The surface this binder covers lies on a DUF5753 domain-containing protein from Actinomycetes. It is built from strands, the helices beside them and the loops that join them, and it offers hydrophobic side chains, exposed backbone and several charged groups. The binder is a minibinder of 63 residues.

Target sequence: MERAGLRRAQEERLPLYERTSRFRVYSSWLIPGLIQTRAYTTAALCAIRERRGLVDDVEAAVAIRMQRQRLLHTGERRFAFLIEESVLRSGIGGSETMAEQLAHLLAISSLANVSVGVVPMRPDRVRWPVESFWIFDVSEVNVELVSGFLTVTQPGEIAMYAQAFGELTEHAVYGAAARALISSAAGSLD

Starting binder sequence: GLSEEEMDEFFREKMEEYRKKGKLNRFFLPEEVENLDKLSDEEKEELLKEFRKEFEFFFLDDL

Computed backbone of the complex, before any changes:
């Protein structure tokens, strides 16, 4: 998987995305790939390629990821993105890249089939993230690990991630409240 | 299932429940919550539509 480069890894996940009707995505470290700008994606994939010593196919991998984003606009798909506020304030690719990314996040949050929740940074928080994860319908969960990539298909384990997602939604803000946090993060990039 | 009228009433009741519990500020700006009683019927309907969307995407159990 990792030896085939970034392009092939992106291509291998496309069929799962195409057959999925409901996405529940929790992100604690990076903006989810489906809603990344080209510049943000490039910065993230360049860092991964360099760290892992992979073949230089970043441009091809970015193109595949950008093409995948048309799934936001085709078919009857619903996307619930739950993002930690700290992700909005991280400086992937520098201030200009991050500012563009946050503006894009605001724009896509207005789509009828896309909803963005933000988990605020709070001093009294008693539950914190263990890992980022993607839940595809009730069929599969994907988790990116340091050592690899986890695909979860056992129903009992999928239910555990669905429960974790539900618990995290109780700590988040939505709608105008979420957009205010995104705007605040953008304003702090100066 | 529920008619559109019944669905509207369900979400109006849910939104009022959230207001009483002090949870509407998770969806709306503080001034929107504070001025809710002063909004026109049209403005209230727009807020209800926004609340329903977020509730349906994140809070309805389907597992």

Every structure and every effect on binding described here comes from computation, not experiment. Each design is made from the incumbent, the best design so far, and is compared with it.

At the start, the binder's second helix sets R26 and F27 against the target stretch from T169 to A177. Its fourth helix brings K53 to the backbone of target S109, L111 and V114, and lays E54, F57, F58 and F59 across the neighboring strands and loops.

The first design combines F11L and F57I, and is predicted to bind far less tightly than the incumbent. Binder position 11, in the first helix, makes no steady target contact as either residue. At position 57, isoleucine keeps the packing against target N113, V114 and S115 but loses the ring's reach to R78 and F79. Binder R26, E54 and F58 also give up contacts. The cost could come from the smaller interface side chain or from a disturbance within the binder, and the paired swaps cannot separate the two.

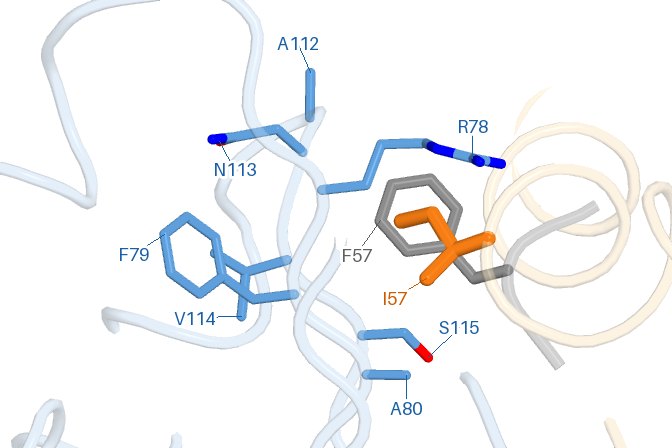
F57I beside target R78, F79 and A112 to S115, with the old side chain in gray, the new one in orange and the target's residues in blue. Here and below, any dashes link polar atoms that lie close in one sampled model; only those that persist from model to model count as bonds in the text.

With R26W and F27H, predicted binding deteriorates sharply. Binder R26 hydrogen-bonds to the backbone of target T169, E170 and A172, forms a salt bridge with E170, and pairs its own backbone with that of Y174. Tryptophan keeps none of this and rests against target R122 and H171. Histidine at 27 makes a backbone bond to target Y174, but loses the phenylalanine's packing there and its bonds to A176 and A177. A new salt bridge from binder D61 to target R78 evidently does not compensate.

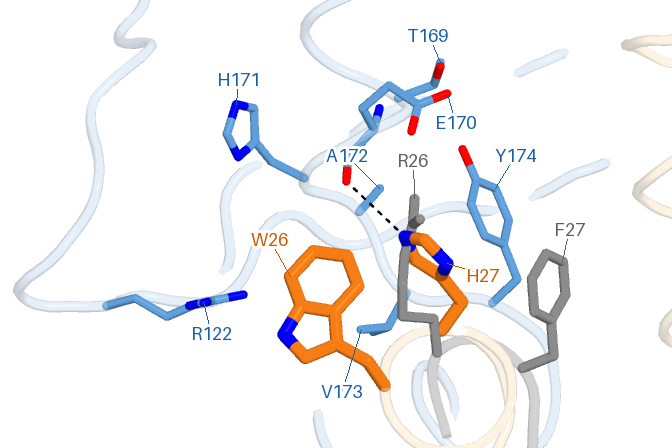
R26W and F27H near target R122 and the stretch from T169 to Y174.

For R26L with F58V, the computed outcome is strongly negative. Leucine has no polar side-chain group, so position 26 retains only its backbone pairing with target Y174. Binder F58 spreads over a largely hydrophobic patch that includes target A80, F81, L82, V116, G117 and F165, whereas the short valine reaches only T169 and Y174. Both helices lose much of their hold, and either loss could account for the result.

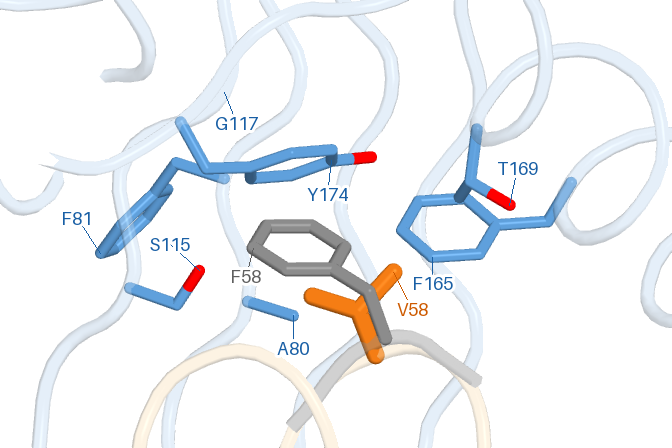
F58V facing target A80, F81, F165, T169 and Y174.

For the binder carrying N25W, the modelled association is heavily disfavored. Binder N25, in the second helix, only grazes target A177, and the variant yields no reliable pose from which to read new contacts. One plausible inference is that a large indole cannot be accommodated so near the residues that bond to the target's backbone.

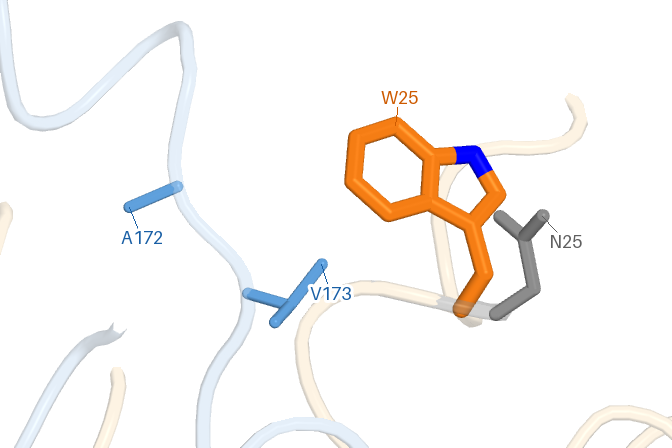
N25W laid onto the earlier design's pose, near target A172 and V173.

Carrying F27M and F57Q, the binder is expected to attach much less firmly. The swaps remove the ring that lies against target Y174 and put a polar amide where the other ring covers R78, F79 and N113 to S115. The placement of this design is too uncertain to say what either new side chain does.

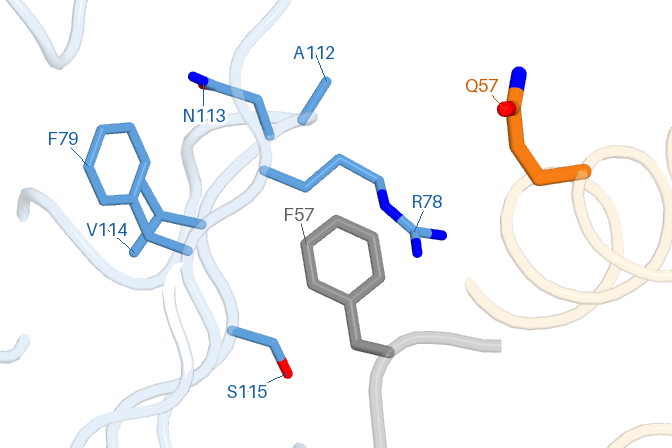
F57Q laid onto the earlier design's pose, beside target R78, F79 and A112 to S115.

The variant with F27M alone is predicted to bind far less tightly than the incumbent. Methionine keeps the backbone bond to target A176, but loses the bond to A177 and the packing on Y174. Binder R26, E54 and F58 shed contacts too. This swap is thus enough for a large computed loss without F57Q, which suggests that a flat, rigid ring seats the second helix against the target's tyrosine better than a flexible chain does.

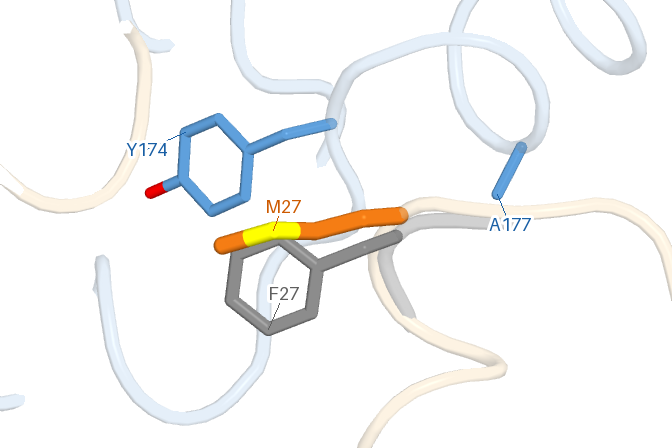
F27M next to target Y174 and A177.

With R26M and D62N, modelled binding falls steeply. Methionine approaches arginine in length but cannot donate side-chain hydrogen bonds to the target backbone around E170. Binder D62, near the end of the chain, only brushes target R78. The loss at position 26 is the likelier cause, although the swaps are not separated and no dependable pose emerges.

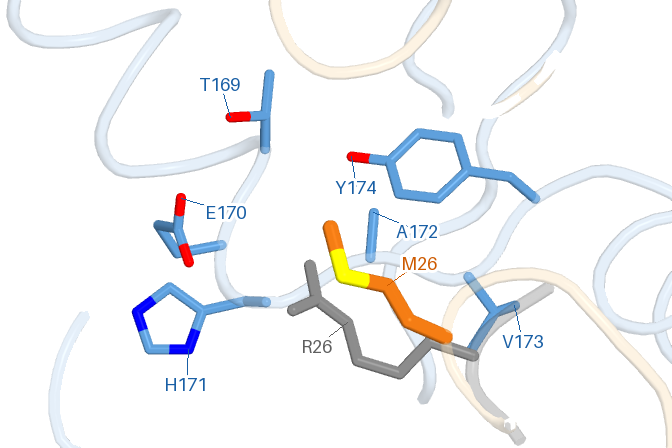
R26M laid onto the earlier design's pose, along target T169 to Y174.

For E32M with F57L, the computed outcome is flat. Binder E32, in the third helix, has only a glancing contact with target A176, and methionine makes no steady one. Leucine at 57 lets go of target F79 but still covers R78, N113, V114 and S115, while binder R26 loses its bond to the E170 backbone. An aromatic ring appears dispensable at 57. None of the swaps so far is carried forward.

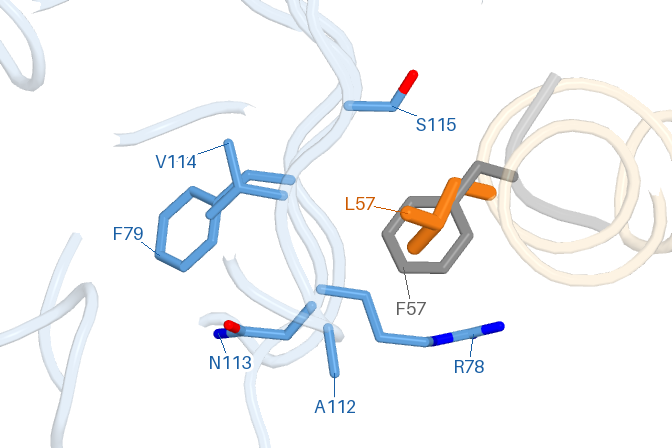
F57L against target R78, F79 and A112 to S115.

For the binder carrying R26Q and E54N, the predicted association is favored over the incumbent's. Glutamine gives up the salt bridge with target E170 and the bond to T169, yet still hydrogen-bonds to the backbone of E170 and A172 and keeps the backbone pairing with Y174. Asparagine at 54 preserves the hydrogen bond to target S115 and the packing on Y174, dropping the contact with G175. Binder F27 loses its bond to target A177.

Lost contacts do not explain a gain. Neutral amides may be cheaper to withdraw from water than charged groups, while making the hydrogen bonds that matter, but neither swap can be credited alone. This design becomes the incumbent.

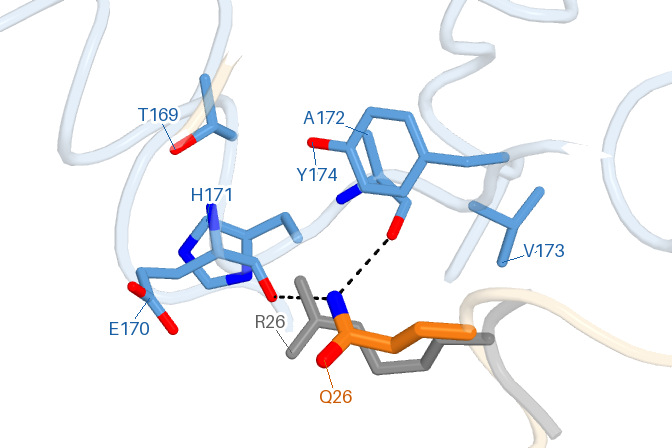
R26Q alongside target T169 to Y174.

Carrying E13K, the binder is expected to attach about as firmly as the incumbent. Neither residue at this first-helix position has a steady contact with the target, so the charge reversal presumably finds no partner to attract or repel. The swap is not kept.

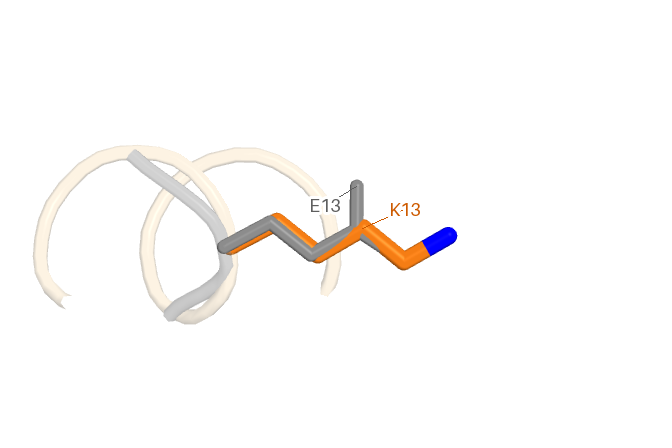
E13K, with no target residue close enough to be drawn.

The L60E variant is predicted to bind about as tightly as the incumbent. Binder L60, in the fourth helix, meets target R22 through a backbone hydrogen bond. Glutamate packs against R22 and forms salt bridges with both R22 and R78. The charges are complementary, but exposed ion pairs compete with water, which may be why they bring no net gain. The incumbent stands.

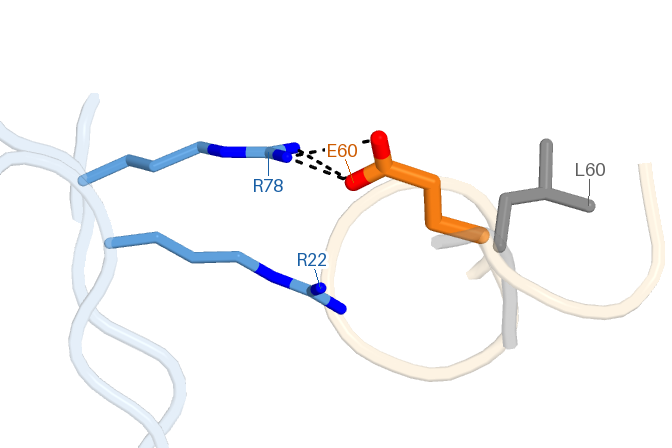
L60E with target R22 and R78.

With F57I alone, predicted binding improves. Isoleucine again leaves target R78 and F79 and holds N113, V114 and S115, and this time it also packs against A80. The backbones of binder E56, L60 and D61 gain hydrogen bonds to target R78, while binder E50 and K53 lose their packing on target G175 and S115, respectively. Removing the ring may let R78 approach the helix.

The same swap was part of the first design, so that loss may reflect F11L, or the absence of Q26 and N54. F57I joins the incumbent.

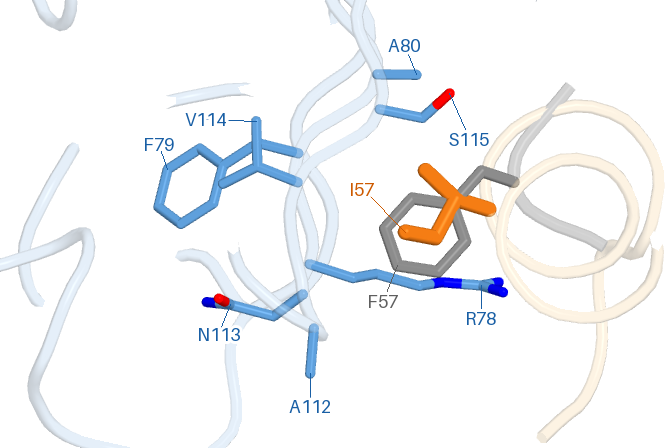
F57I among target R78, F79, A80 and N113 to S115.

For F27Y with L60F, the computed outcome is neutral. Tyrosine preserves the packing on target Y174 and the backbone bond to A176, and restores the bond to A177, consistent with a preference for a six-membered aromatic ring at 27. Phenylalanine at 60 trades backbone bonds with target R22 and R78 for packing on R22. Binder K23 loses a salt bridge with target E170, and binder E56 and F58 lose contacts with target R78 and F81. Neither swap is retained.

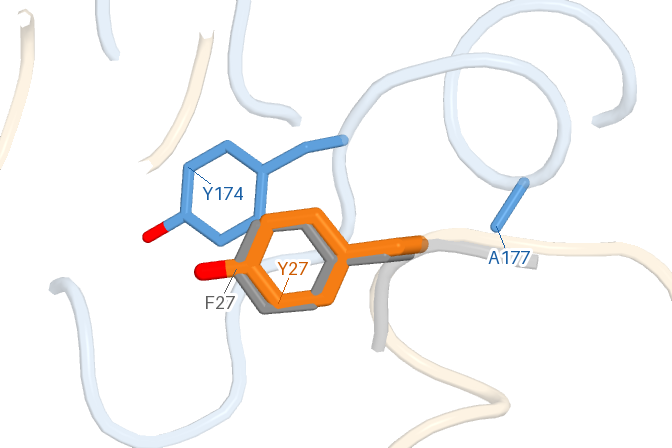
F27Y next to target Y174 and A177.

For the binder carrying E50K and L60A, the modelled association is on par with the incumbent's. Lysine at 50 abolishes the glutamate's salt bridge with target R179, and alanine at 60 hardly reaches target R22. Binder E56 and D61 lose their backbone bonds to target R78, while D61 gains a salt bridge with target R24. These peripheral polar contacts seem able to rearrange at little net cost, and the incumbent remains.

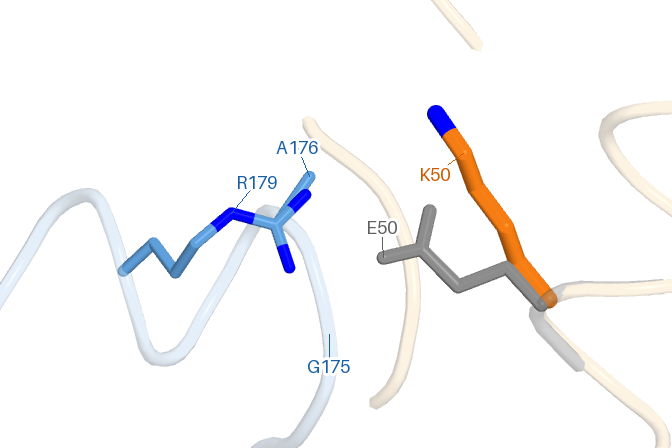
E50K near target G175, A176 and R179.

Carrying E50D, F58M and L60E, the binder is expected to attach more firmly. Aspartate at 50 keeps the salt bridge with target R179 on a shorter side chain. Methionine at 58 loses target F81 and G117 but, unlike valine, still reaches A80, L82, S115 and F165 as well as T169 and Y174. Glutamate at 60 pairs with target R22 and R78, and binder D61 gains a salt bridge with R24, as the backbone bonds to R78 disappear.

A long, flexible hydrophobic chain may fit the patch well while the acids engage the arginines at its edge. L60E alone was neutral in an earlier incumbent, however, and no single swap can claim this gain. All three are carried forward.

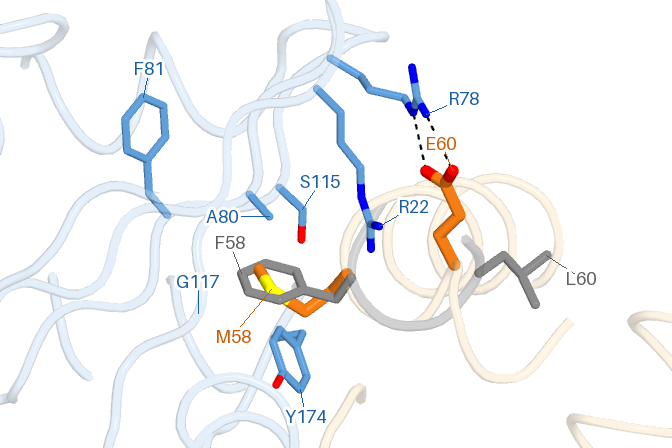
F58M and L60E facing target R22, R78, A80, F81, S115 and Y174.

The variant with N25S and L39M is predicted to bind about as tightly as the incumbent. Serine, like asparagine, only skims target V173 and A177, and binder loop position 39 has no steady target contact before or after. Set beside N25W, this suggests that position 25 tolerates a small polar residue but not great bulk. The swaps are not adopted.

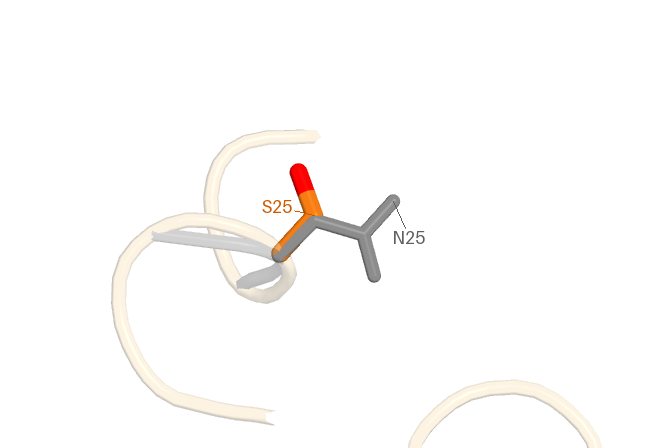
N25S, with no target residue near enough to be drawn.

The best design therefore carries R26Q, E50D, E54N, F57I, F58M and L60E. It is predicted to bind far better than the starting binder, and its interface is modelled with confidence.

Final binder sequence: GLSEEEMDEFFREKMEEYRKKGKLNQFFLPEEVENLDKLSDEEKEELLKDFRKNFEIMFEDDL

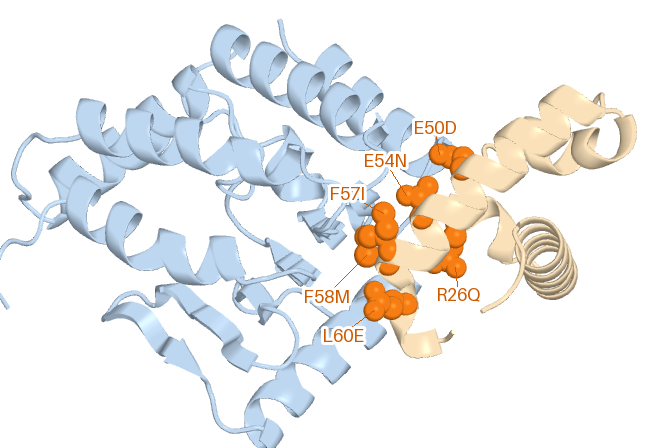
The whole final complex, with the target in pale blue, the binder in pale orange and the side chains that differ from the start as orange spheres.

On this target, the predictions favor a binder that grips both sides of the region around target Y174. In the binder's second helix, position 26 suits a polar donor such as glutamine, able to bond to the backbone of target E170 and A172, and position 27 suits phenylalanine or tyrosine against Y174. In the fourth helix, the favored arrangement has K53 bonding to the target backbone, asparagine at 54 bonding to target S115, isoleucine at 57, and F59 against target T169 and Y174. Position 58 needs a hydrophobic side chain long enough to reach target A80, L82 and F165.

Acids at binder positions 50, 60 and 61 complement target R179, R22, R78 and R24, although added salt bridges do not by themselves ensure a predicted gain. The clearest things to avoid are tryptophan at 25 and methionine at 27. Hydrophobic residues at 26, histidine at 27, glutamine at 57, valine at 58 and leucine at 11 also warrant caution, though each appears only alongside another swap in a design with a large computed loss.